# Minibinder mutations against crotonobetainyl-CoA dehydrogenase

The target is crotonobetainyl-CoA dehydrogenase from the Terrabacteria group.

Target sequence: MDFKLSDEQELIVASYRDYMESENWETYFHECDEKHEYPLRWTQGLCELGLDRIMLDEEHGGLGLEEPLTTLMAIYEVLGQYGAPTYVLYLLTGYNTIVREGTEEQIEACLKYLGTGEQVVNSACTEPGAGSDVSGLQTTYKRENGKIYLNGTKTFITSSLGVKYLIIMCRDADNPDVISEFFVDMSKPGIKLSPLTKLGLRMDSCCEVYLDNVEMEEKDFFGKEGNGFNRGVSDFNFERWLVGACDYGTAISAFEDAAKHAWTRIAFGKPVARFQLNSLKFAHMAIKLDSMRNMLYETAWDADHNLGGDVDAGRAAMCKYFCANASFEVVDDAMQVMGGIAVASEHRINRIWRDLRVDRVSGGTDEMMILTASKNAIKPYRQ

Starting binder: LEEAVGKEKAETFHRVLVRKALAGIEITDKVAKSFALALLEVFKAPPKLYDVVLDYARNFDPNN

This is the structural model for those sequences.
């Protein structure tokens, strides 16, 4: 298969390339990374081009694309080539979750922010003591006197500082086998956020979220009561694939930085690109980038053409595991080729290295990805 | 625009602008310039066509 985009897709994608070339974004990204600030000026411009409408149908203000995931993959590839912090874009590209499962009120509450570039709604499931095994969560909801009260703690909740809503996975205090989700307005009393400082992914907030008797109503259930685990897990596949797309994209920028450096840096009378040890690194990087690209695009294409826009669980796990590992190896080798300039705090490659290093441990453990990939890969041979 | 780039390419460009307009995206001067450059890049059109394509995007009316 030739992963060739249509002319329509190419026009859409090219507008993002032109946006990235319209100014020197790296100075802005450097400032946001140092300050741990969301790059709103950049994301607002992306949403003026329609980034937050790629995954939506026309009824919900979307572009109505026939191949939304393949188009999104191409956009992430282009943005990543410029070293852009595509990891901040997850919420902007995930509004279709709200459309599928939300009430009309919940949908309207979120979609009124289309075009703003703001982070609006995220999910919260991870807890201290319940990372990979989400079924062990201890956050509860309890009905008392005609009201519902949430109590618990979520940890490592990305995109949580300043977000309007969280979809919070909770266990029924009186029936612990029942797991549900709540659409929680973050302005409610009893919610406290404690920001976490990270080595990388600094432009996307990360908090511990404390819930102390947060008052809810029956209308605040997100989806059906008792279906919270299944609904929450169904979102993981898109997220896993998208992490792979982000990591691949910025790994390209690291490779390109190293290649340009290697052709311009002269040592012993020749470009360092001609040294055999650097040639080996470039060959390994190129193989990994090609492999990631093929895996990511095949997964997106299969979702668009065969799965009704849903990402396959086994493919998503393979994408996340392989891309997170291979992308880090690419940036690490790229830094080695570039030498001392690569560790200067001013050079974008050290920011990209920190981001890719963090993604080795974020977004689901390697063990969970391996188990999911293995289960799905061998399933067809089960007797 | 058809005279400058041919019917098929003009229709593709028009369709992208229609999608944006129906989605509620304003075709600002910045957006129009971005799409004019995108057309030249994707269709490998001569740079002299920039002003023709830009004028089309600036004056775009989804009802025409």
């Amino acid at each position: 298969m030739d992963f060739k985009l249509s002319d329509e897709q190419e026009l859409i994608v090219a507008s993002y390339r032109d946006y990235m070339e319209s100014e020197n974004w790296e100075t802005y990204f450097h400032e946001c990374d140092e300050k741990h600030e969301y790059p709103l000026r950049w994301t607002q411009g992306l949403c003026e081009l329609g980034l937050d409408r790629i995954m939506l149908d026309e009824e919900h203000g979307g572009l109505g694309l026939e191949e939304p995931l393949t188009t999104l993959m191409a956009i992430y590839e282009v943005l990543g080539q410029y070293g852009a912090p595509t990891y901040v874009l997850y919420l902007l590209t995930g509004y279709n979750t709200i459309v599928r499962e939300g009430t009309e009120e919940q949908i309207e509450a979120c979609l009124k922010y289309l075009g703003t570039g703001e982070q609006v709604v995220n999910s919260a499931c991870t807890e201290p003591g319940a990372g990979s095994d989400v079924s062990g969560l201890q956050t509860t909801y309890k009905r008392e006197n005609g009201k519902i009260y949430l109590n618990g703690t979520k940890t490592f909740i990305t995109s949580s500082l300043g977000v309007k809503y969280l979809i919070i996975m909770c266990r029924d205090a009186d029936n612990p086998d029942v797991i549900s989700e709540f659409f929680v307005d973050m302005s409610k009393p009893g919610i406290k956020l404690s920001p976490l400082t990270k080595l990388g992914l600094r432009m996307d907030s990360c908090c511990e979220v404390y819930l102390d008797n947060v008052e809810m109503e029956e209308k605040d259930f997100f989806g059906k009561e008792g279906n919270g685990f299944n609904r929450g897990v169904s979102d993981f596949n898109f997220e896993r694939w998208l992490v792979g797309a982000c990591d691949y994209g910025t790994a390209i920028s690291a490779f390109e930085d190293a290649a340009k450096h290697a052709w311009t840096r002269i040592a012993f009378g020749k470009p360092v690109a001609r040294f055999q040890l650097n040639s080996l690194k470039f060959a390994h990087m190129a193989i990994k980038l090609d492999s990631m690209r093929n895996m990511l695009y095949e997964t997106a294409w299969d979702a668009d053409h065969n799965l009704g826009g849903d990402v396959d669980a086994g493919r998503a796990a393979m994408c996340k595991y392989f891309c997170a590992n291979a992308s880090f190896e690419v940036v690490d080798d790229a830094m080695q080729v570039m030498g001392g300039i690569a560790v200067a705090s001013e050079h974008r490659i050290n920011r990209i290295w920190r981001d890719l290093r963090v993604d080795r441990v974020s977004g689901g453990t390697d063990e969970m990805m391996i188990l999911t990939a293995s289960k799905n890969a061998i399933k067809p041979y089960r007797q | 625009l058809e005279e400058a780039v041919g019917k098929e390419k003009a229709e593709t460009f028009h369709r992208v602008l229609v999608r944006k307009a129906l989605a509620g995206i304003e075709i600002t001067d910045k957006v129009a310039k971005s799409f004019a450059l995108a057309l030249l890049e994707v269709f490998k059109a001569p740079p002299k066509l920039y002003d023709v394509v830009l004028d089309y995007a600036r004056n775009f009316d989804p009802n025409n």

All binding outcomes here are computed from structures that are themselves predictions, so nothing is measured.

## Design 1: Arg19→Leu and Lys20→Ile

Problem: In the starting binder's first helix, Arg19 forms a salt bridge with target Glu8, lies against Leu65 and hydrogen-bonds to the backbone of Leu63 and Gly64. Binder Lys20 bonds to the backbone of target Leu49. With Arg19→Leu and Lys20→Ile, would the predicted complex be more or less stable?

Solution: Less stable, so the starting binder remains the current lead. No reliable pose emerges, but neither new side chain can form hydrogen bonds, which may explain the loss.

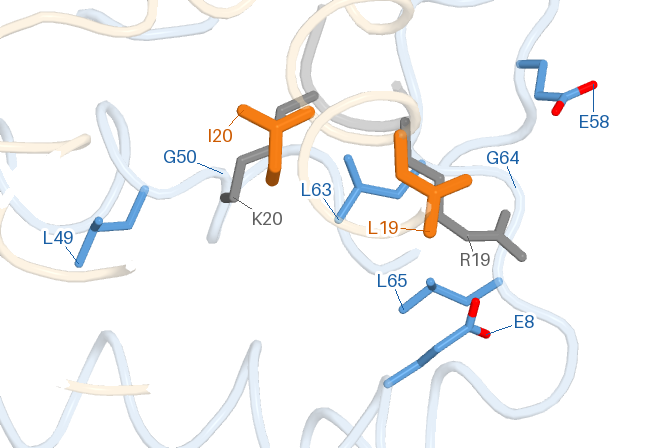
Arg19→Leu and Lys20→Ile near target Glu8, Leu49 and Leu63, with old side chains gray, new ones orange and target residues blue. Here and below, any dashes link polar atoms that lie close in one sampled model; the text counts only contacts that most of the models share.

## Design 2: Lys20→Asn and Val42→Arg

Problem: Binder Lys20 reaches target Leu49, while Val42, in the binder's second helix, rests on target Glu10 and Leu11. Is predicted binding preserved, improved or reduced following Lys20→Asn and Val42→Arg?

Solution: Reduced. The new contacts are uncertain. Asparagine may be too short to reach the target backbone, or arginine may fit poorly beside target Leu11.

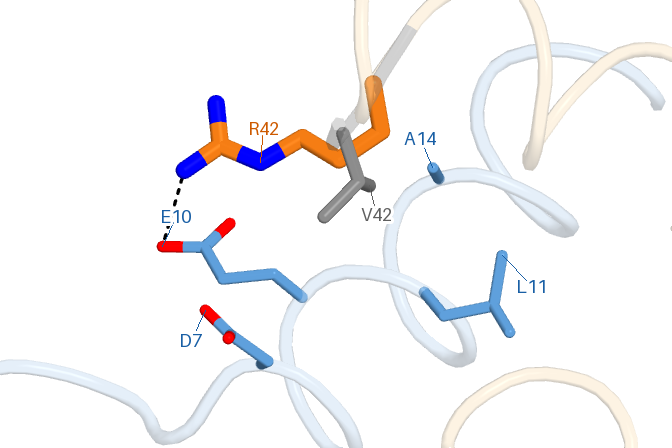
Val42→Arg near target Glu10 and Leu11.

## Design 3: Arg19→Phe

Problem: Binder Arg19 links target Glu8 to the loop around Gly64. Does predicted binding rise after Arg19→Phe?

Solution: No, it falls sharply. The variant cannot be placed with confidence, but an aromatic ring offers neither arginine's charge nor its hydrogen-bond donors, a likely cause.

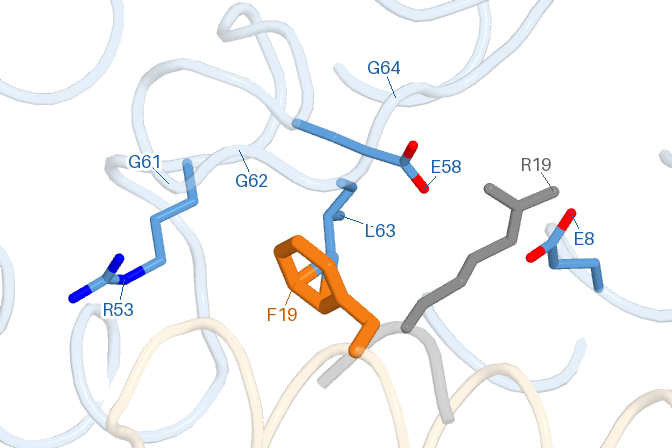
Arg19→Phe near target Glu8, Leu63 and Gly64.

## Design 4: Ala23→Tyr and Glu41→Asp

Problem: The backbone of Ala23, in the binder's first helix, hydrogen-bonds to target Arg53. Glu41, in its second, pairs with target Arg17 but sits near the like-charged Asp18. Do Ala23→Tyr and Glu41→Asp weaken predicted binding?

Solution: Yes, greatly. Tyrosine might crowd the target loop, and the shorter aspartate might strain the salt bridge, though there is no dependable structure to check.

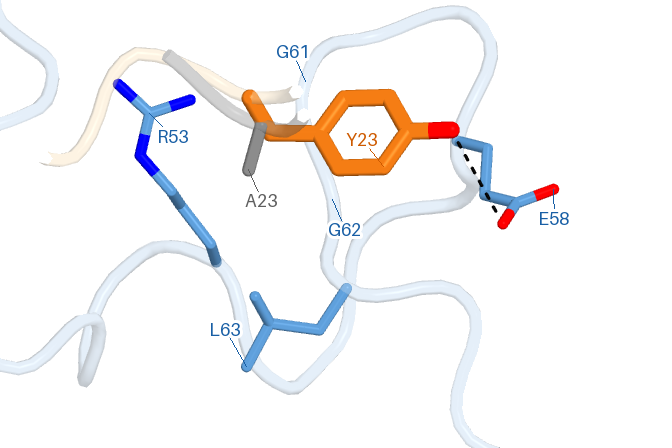
Ala23→Tyr near target Arg53 and Gly62.

## Design 5: Phe43→His

Problem: Phe43, in the binder's second helix, lies against target Asp7 and Leu11. Might the Phe43→His variant be expected to bind more poorly?

Solution: Yes, poorer binding is expected. Its placement is unresolved, but the smaller, more polar ring probably covers target Leu11 less well.

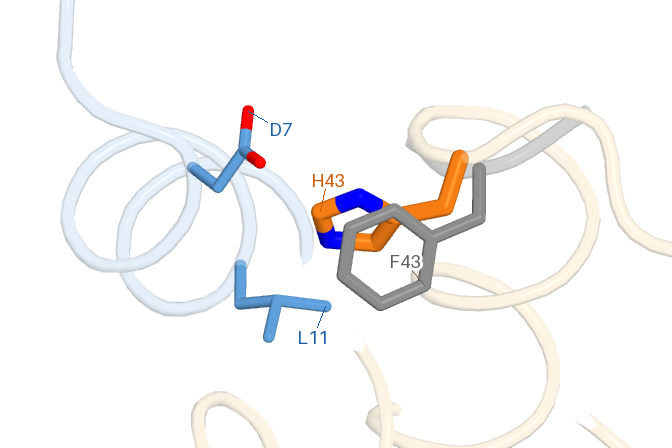
Phe43→His beside target Asp7 and Leu11.

## Design 6: Ser34→Lys

Problem: Ser34, in the binder's second helix, hydrogen-bonds to the backbone of target Ser15. If Ser34→Lys went into the binder, would the modelled complex be more or less stable?

Solution: Less stable. No trustworthy pose is available. Lysine plausibly gives up the short hydrogen bond and brings a charge close to the nonpolar surfaces of target Tyr19 and Leu49.

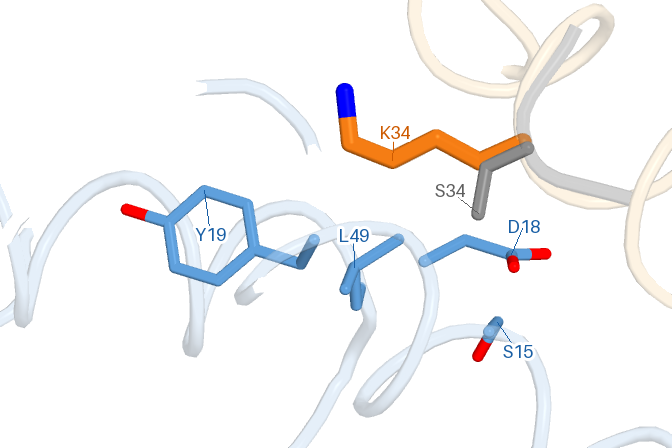
Ser34→Lys near target Ser15, Tyr19 and Leu49.

## Design 7: Ala38→Leu and Glu41→Ser

Problem: In the second helix, binder Ala38 touches target Ala14 and makes a backbone hydrogen bond to Asp18. Binder Glu41 pairs with target Arg17. Is predicted binding preserved, improved or reduced following Ala38→Leu and Glu41→Ser?

Solution: Greatly reduced, and the binding geometry is uncertain. Leucine may be too bulky where the helices meet, and serine cannot form a salt bridge. Either could contribute.

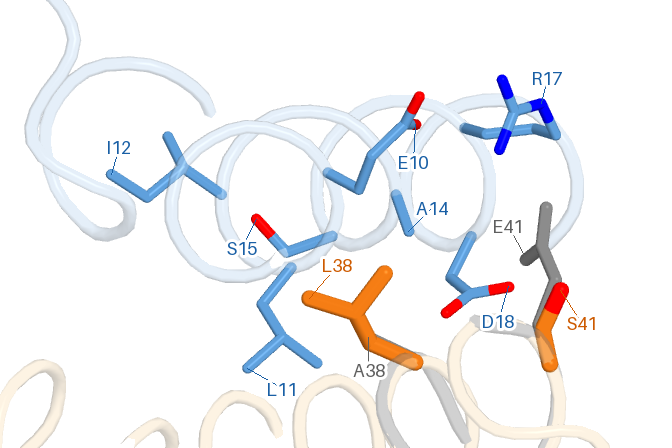
Ala38→Leu and Glu41→Ser, overlaid on the current lead's pose, near target Ala14, Arg17 and Asp18.

## Design 8: Ala23→Asn and Glu41→Asp

Problem: Binder Ala23 and Glu41 contact target Arg53 and Arg17, respectively. Does computed binding rise after Ala23→Asn and Glu41→Asp?

Solution: No, it falls, with no clear pose. The loss is smaller than in Design 4, which shares Glu41→Asp, suggesting that position 23 tolerates asparagine better than the larger tyrosine.

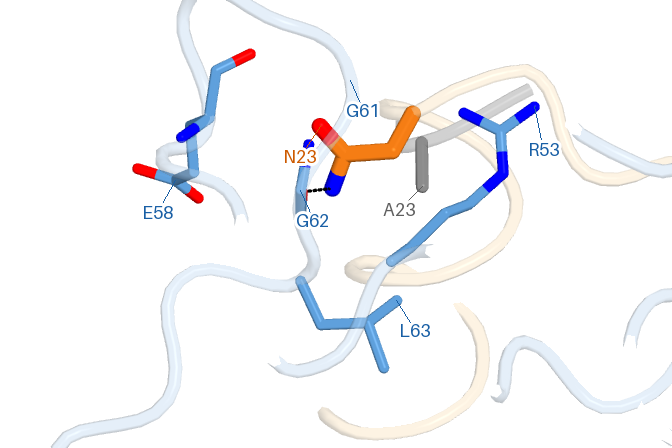
Ala23→Asn near target Arg53 and Gly62.

## Design 9: Arg19→Ile

Problem: Binder Arg19 engages both target Glu8 and the backbone of Leu63 and Gly64. Does Arg19→Ile weaken predicted binding?

Solution: Yes, it does. Isoleucine's contacts cannot be assigned, but the result agrees with the leucine and phenylalanine designs: nonpolar bulk seems a poor substitute for these polar bonds.

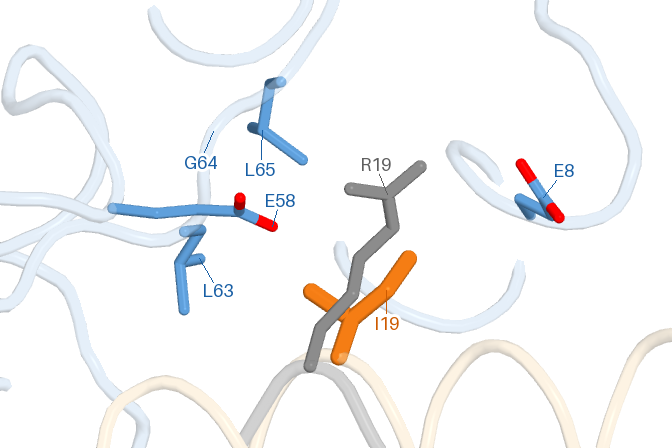
Arg19→Ile near target Glu8, Gly64 and Leu65.

## Design 10: Arg15→Glu and Ala23→Val

Problem: In the first helix, binder Arg15 forms a salt bridge with target Glu8, and binder Ala23 bonds to target Arg53. Might a variant with Arg15→Glu and Ala23→Val be expected to bind more poorly?

Solution: Yes, poorer binding is expected. The pose is doubtful, but glutamate could repel target Glu8, and branched valine generally suits a helix less well than alanine.

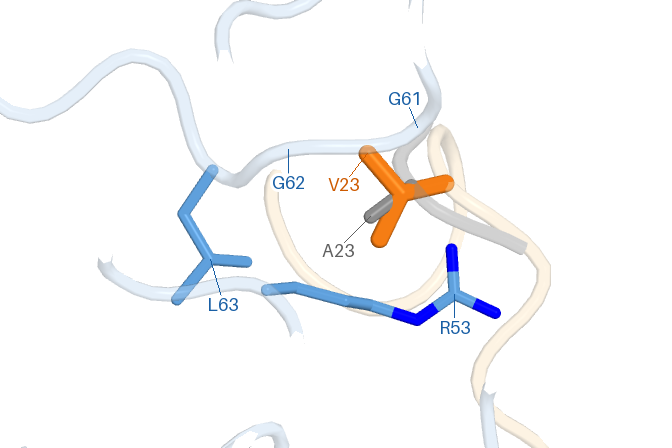
Ala23→Val near target Arg53 and Leu63.

## Design 11: Thr12→Pro and Lys30→Asp

Problem: Thr12, in the binder's first helix, touches target Asp7 and Glu8. Lys30, in its second, lies against target Tyr19. With Thr12→Pro and Lys30→Asp, would the predicted complex be more or less stable?

Solution: Much less stable, with no convincing arrangement of the chains. Proline may disrupt the helix, and aspartate may be repelled by target Glu48. Their effects cannot be separated.

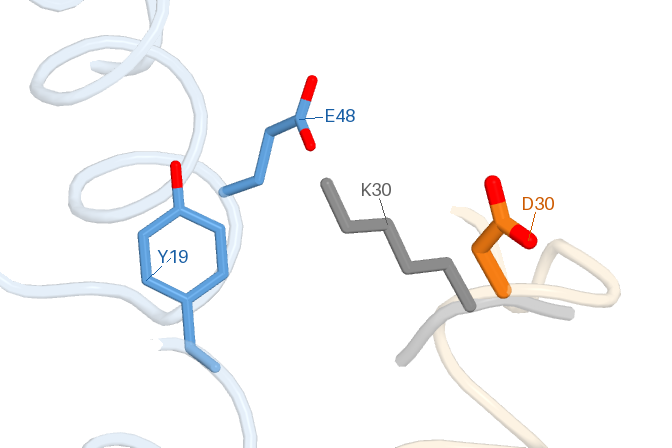
Lys30→Asp, overlaid on the current lead's pose, near target Tyr19 and Glu48.

## Design 12: Val16→Phe and Ala23→Glu

Problem: In the first helix, binder Val16 nestles against target Glu8 and Leu11, and binder Ala23 meets target Arg53. Is predicted binding preserved, improved or reduced following Val16→Phe and Ala23→Glu?

Solution: Reduced. Phenylalanine may overfill valine's space. The modelling is too uncertain to show whether glutamate pairs with target Arg53.

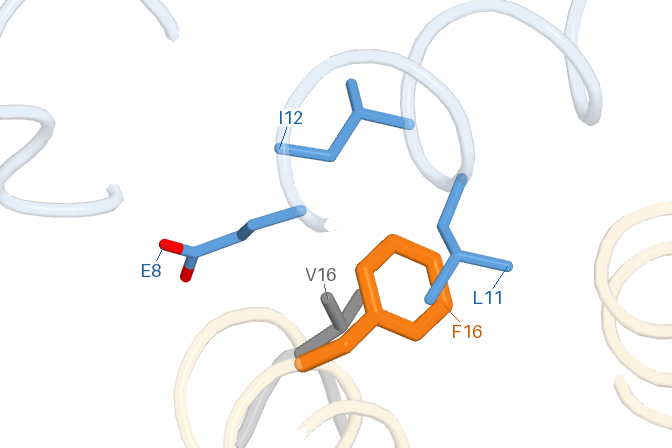
Val16→Phe, overlaid on the current lead's pose, near target Glu8, Leu11 and Ile12.

## Design 13: Ser34→Ile

Problem: In the current lead, still the starting binder, Ser34 bonds to the backbone of target Ser15. Does predicted binding rise after Ser34→Ile?

Solution: Yes, it rises greatly, and this design becomes the current lead. Ile34 fits against target Ser15, Tyr19 and Leu49. Burying this largely nonpolar patch probably outweighs the lost hydrogen bond, which would also explain why charged lysine fares poorly here.

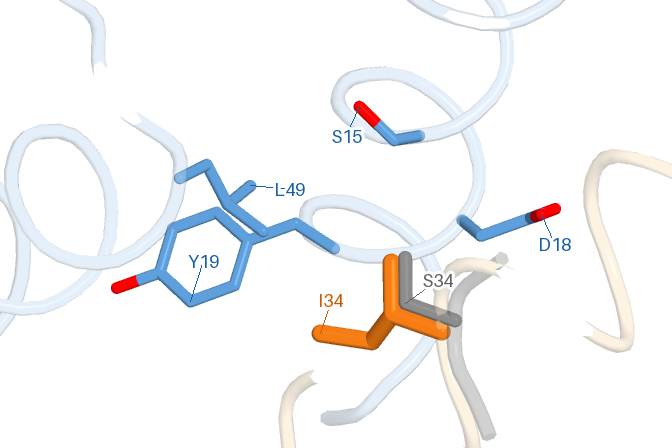
Ser34→Ile near target Ser15, Tyr19 and Leu49.

## Design 14: Leu39→Phe and Glu41→Arg

Problem: In the second helix, binder Leu39 only grazes target Leu11. Binder Glu41 pairs with target Arg17 but lies near Asp18. Do Leu39→Phe and Glu41→Arg weaken predicted binding?

Solution: No, they strengthen it, and both join Ile34 in the current lead. Phe39 still makes little contact. Arg41 forms salt bridges with target Asp18 and Glu21, although it rests against the like-charged Arg17. The better charge match is a plausible cause, but neither mutation is tested alone. Elsewhere, binder Ile25 and Val31 gain contact with target Gly50 and Leu49, respectively, and binder Glu8 comes near the similarly charged target Asp7.

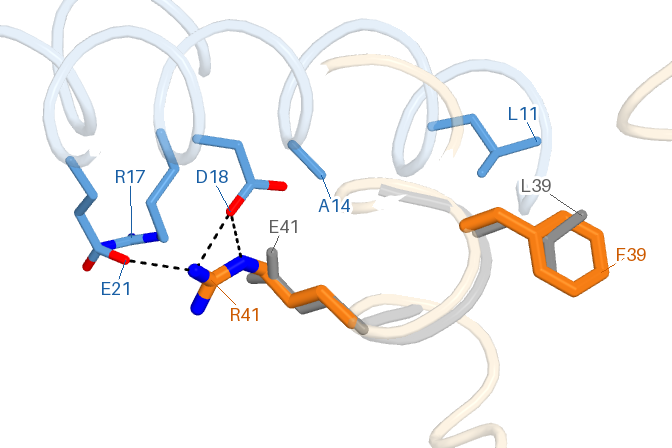
Leu39→Phe and Glu41→Arg near target Leu11, Arg17, Asp18 and Glu21.

## Design 15: Lys20→Tyr

Problem: Binder Lys20 hydrogen-bonds to the backbone of target Leu49. Might the Lys20→Tyr variant be expected to bind more poorly?

Solution: No; it is predicted to bind far better and becomes the current lead. Tyr20 keeps that hydrogen bond and adds packing against target Ile12, Leu49 and Leu63, while binder Ile25 loses touch with target Gly50. Tyrosine probably suits the site because its ring covers nonpolar side chains while its hydroxyl can reach the backbone.

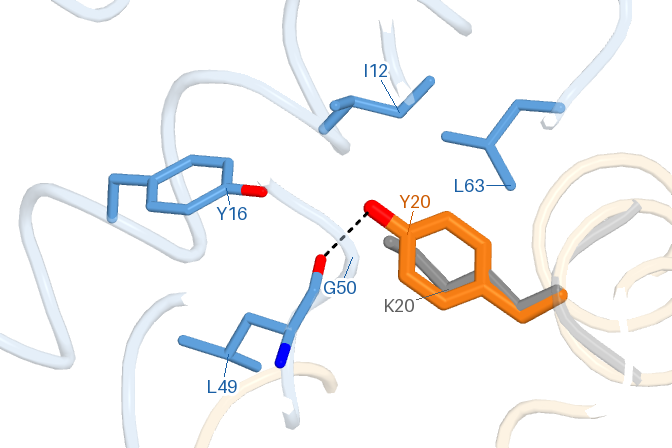
Lys20→Tyr near target Ile12, Leu49 and Leu63.

## What the predictions favor

The best design carries Lys20→Tyr, Ser34→Ile, Leu39→Phe and Glu41→Arg. Its interface is modelled confidently, and its predicted binding is far better than the starting binder's.

Final binder: LEEAVGKEKAETFHRVLVRYALAGIEITDKVAKIFALAFLRVFKAPPKLYDVVLDYARNFDPNN

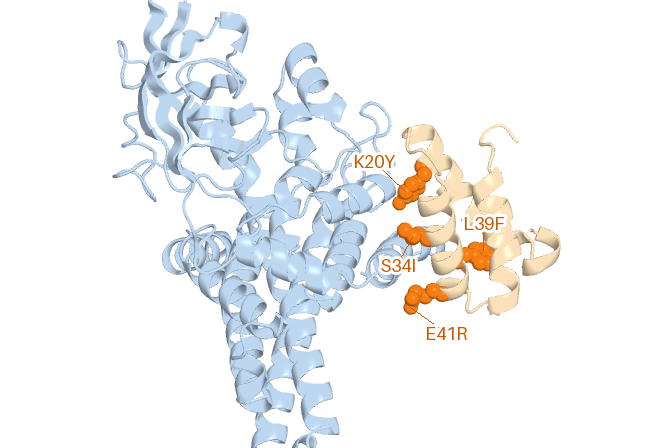
The final complex, with the target pale blue, the binder pale orange and the mutated side chains as orange spheres.

The predictions favor two binder helices that cover the target's nonpolar residues and match the surrounding charges. The clearest gains come from tyrosine at binder position 20 and isoleucine at 34, both touching target Leu49. Hydrophobic Val16, Val42 and Phe43 on the binder cover target Leu11.

Positive side chains appear to suit the acidic surroundings. In the final model, binder Arg19 pairs with target Glu8 and Glu66 and bonds to the loop backbone. Binder Arg15 also meets target Glu8, binder Lys30 meets target Glu48, and binder Arg41 meets target Asp18 and Glu21.

The predictions disfavor nonpolar replacements at binder position 19, lysine at 34 and histidine at 43. More tentatively, since the evidence comes from paired mutations, they favor keeping alanine at 23 and 38 and valine at 16 and 42, and avoiding proline at 12 and acidic residues at 15 and 30.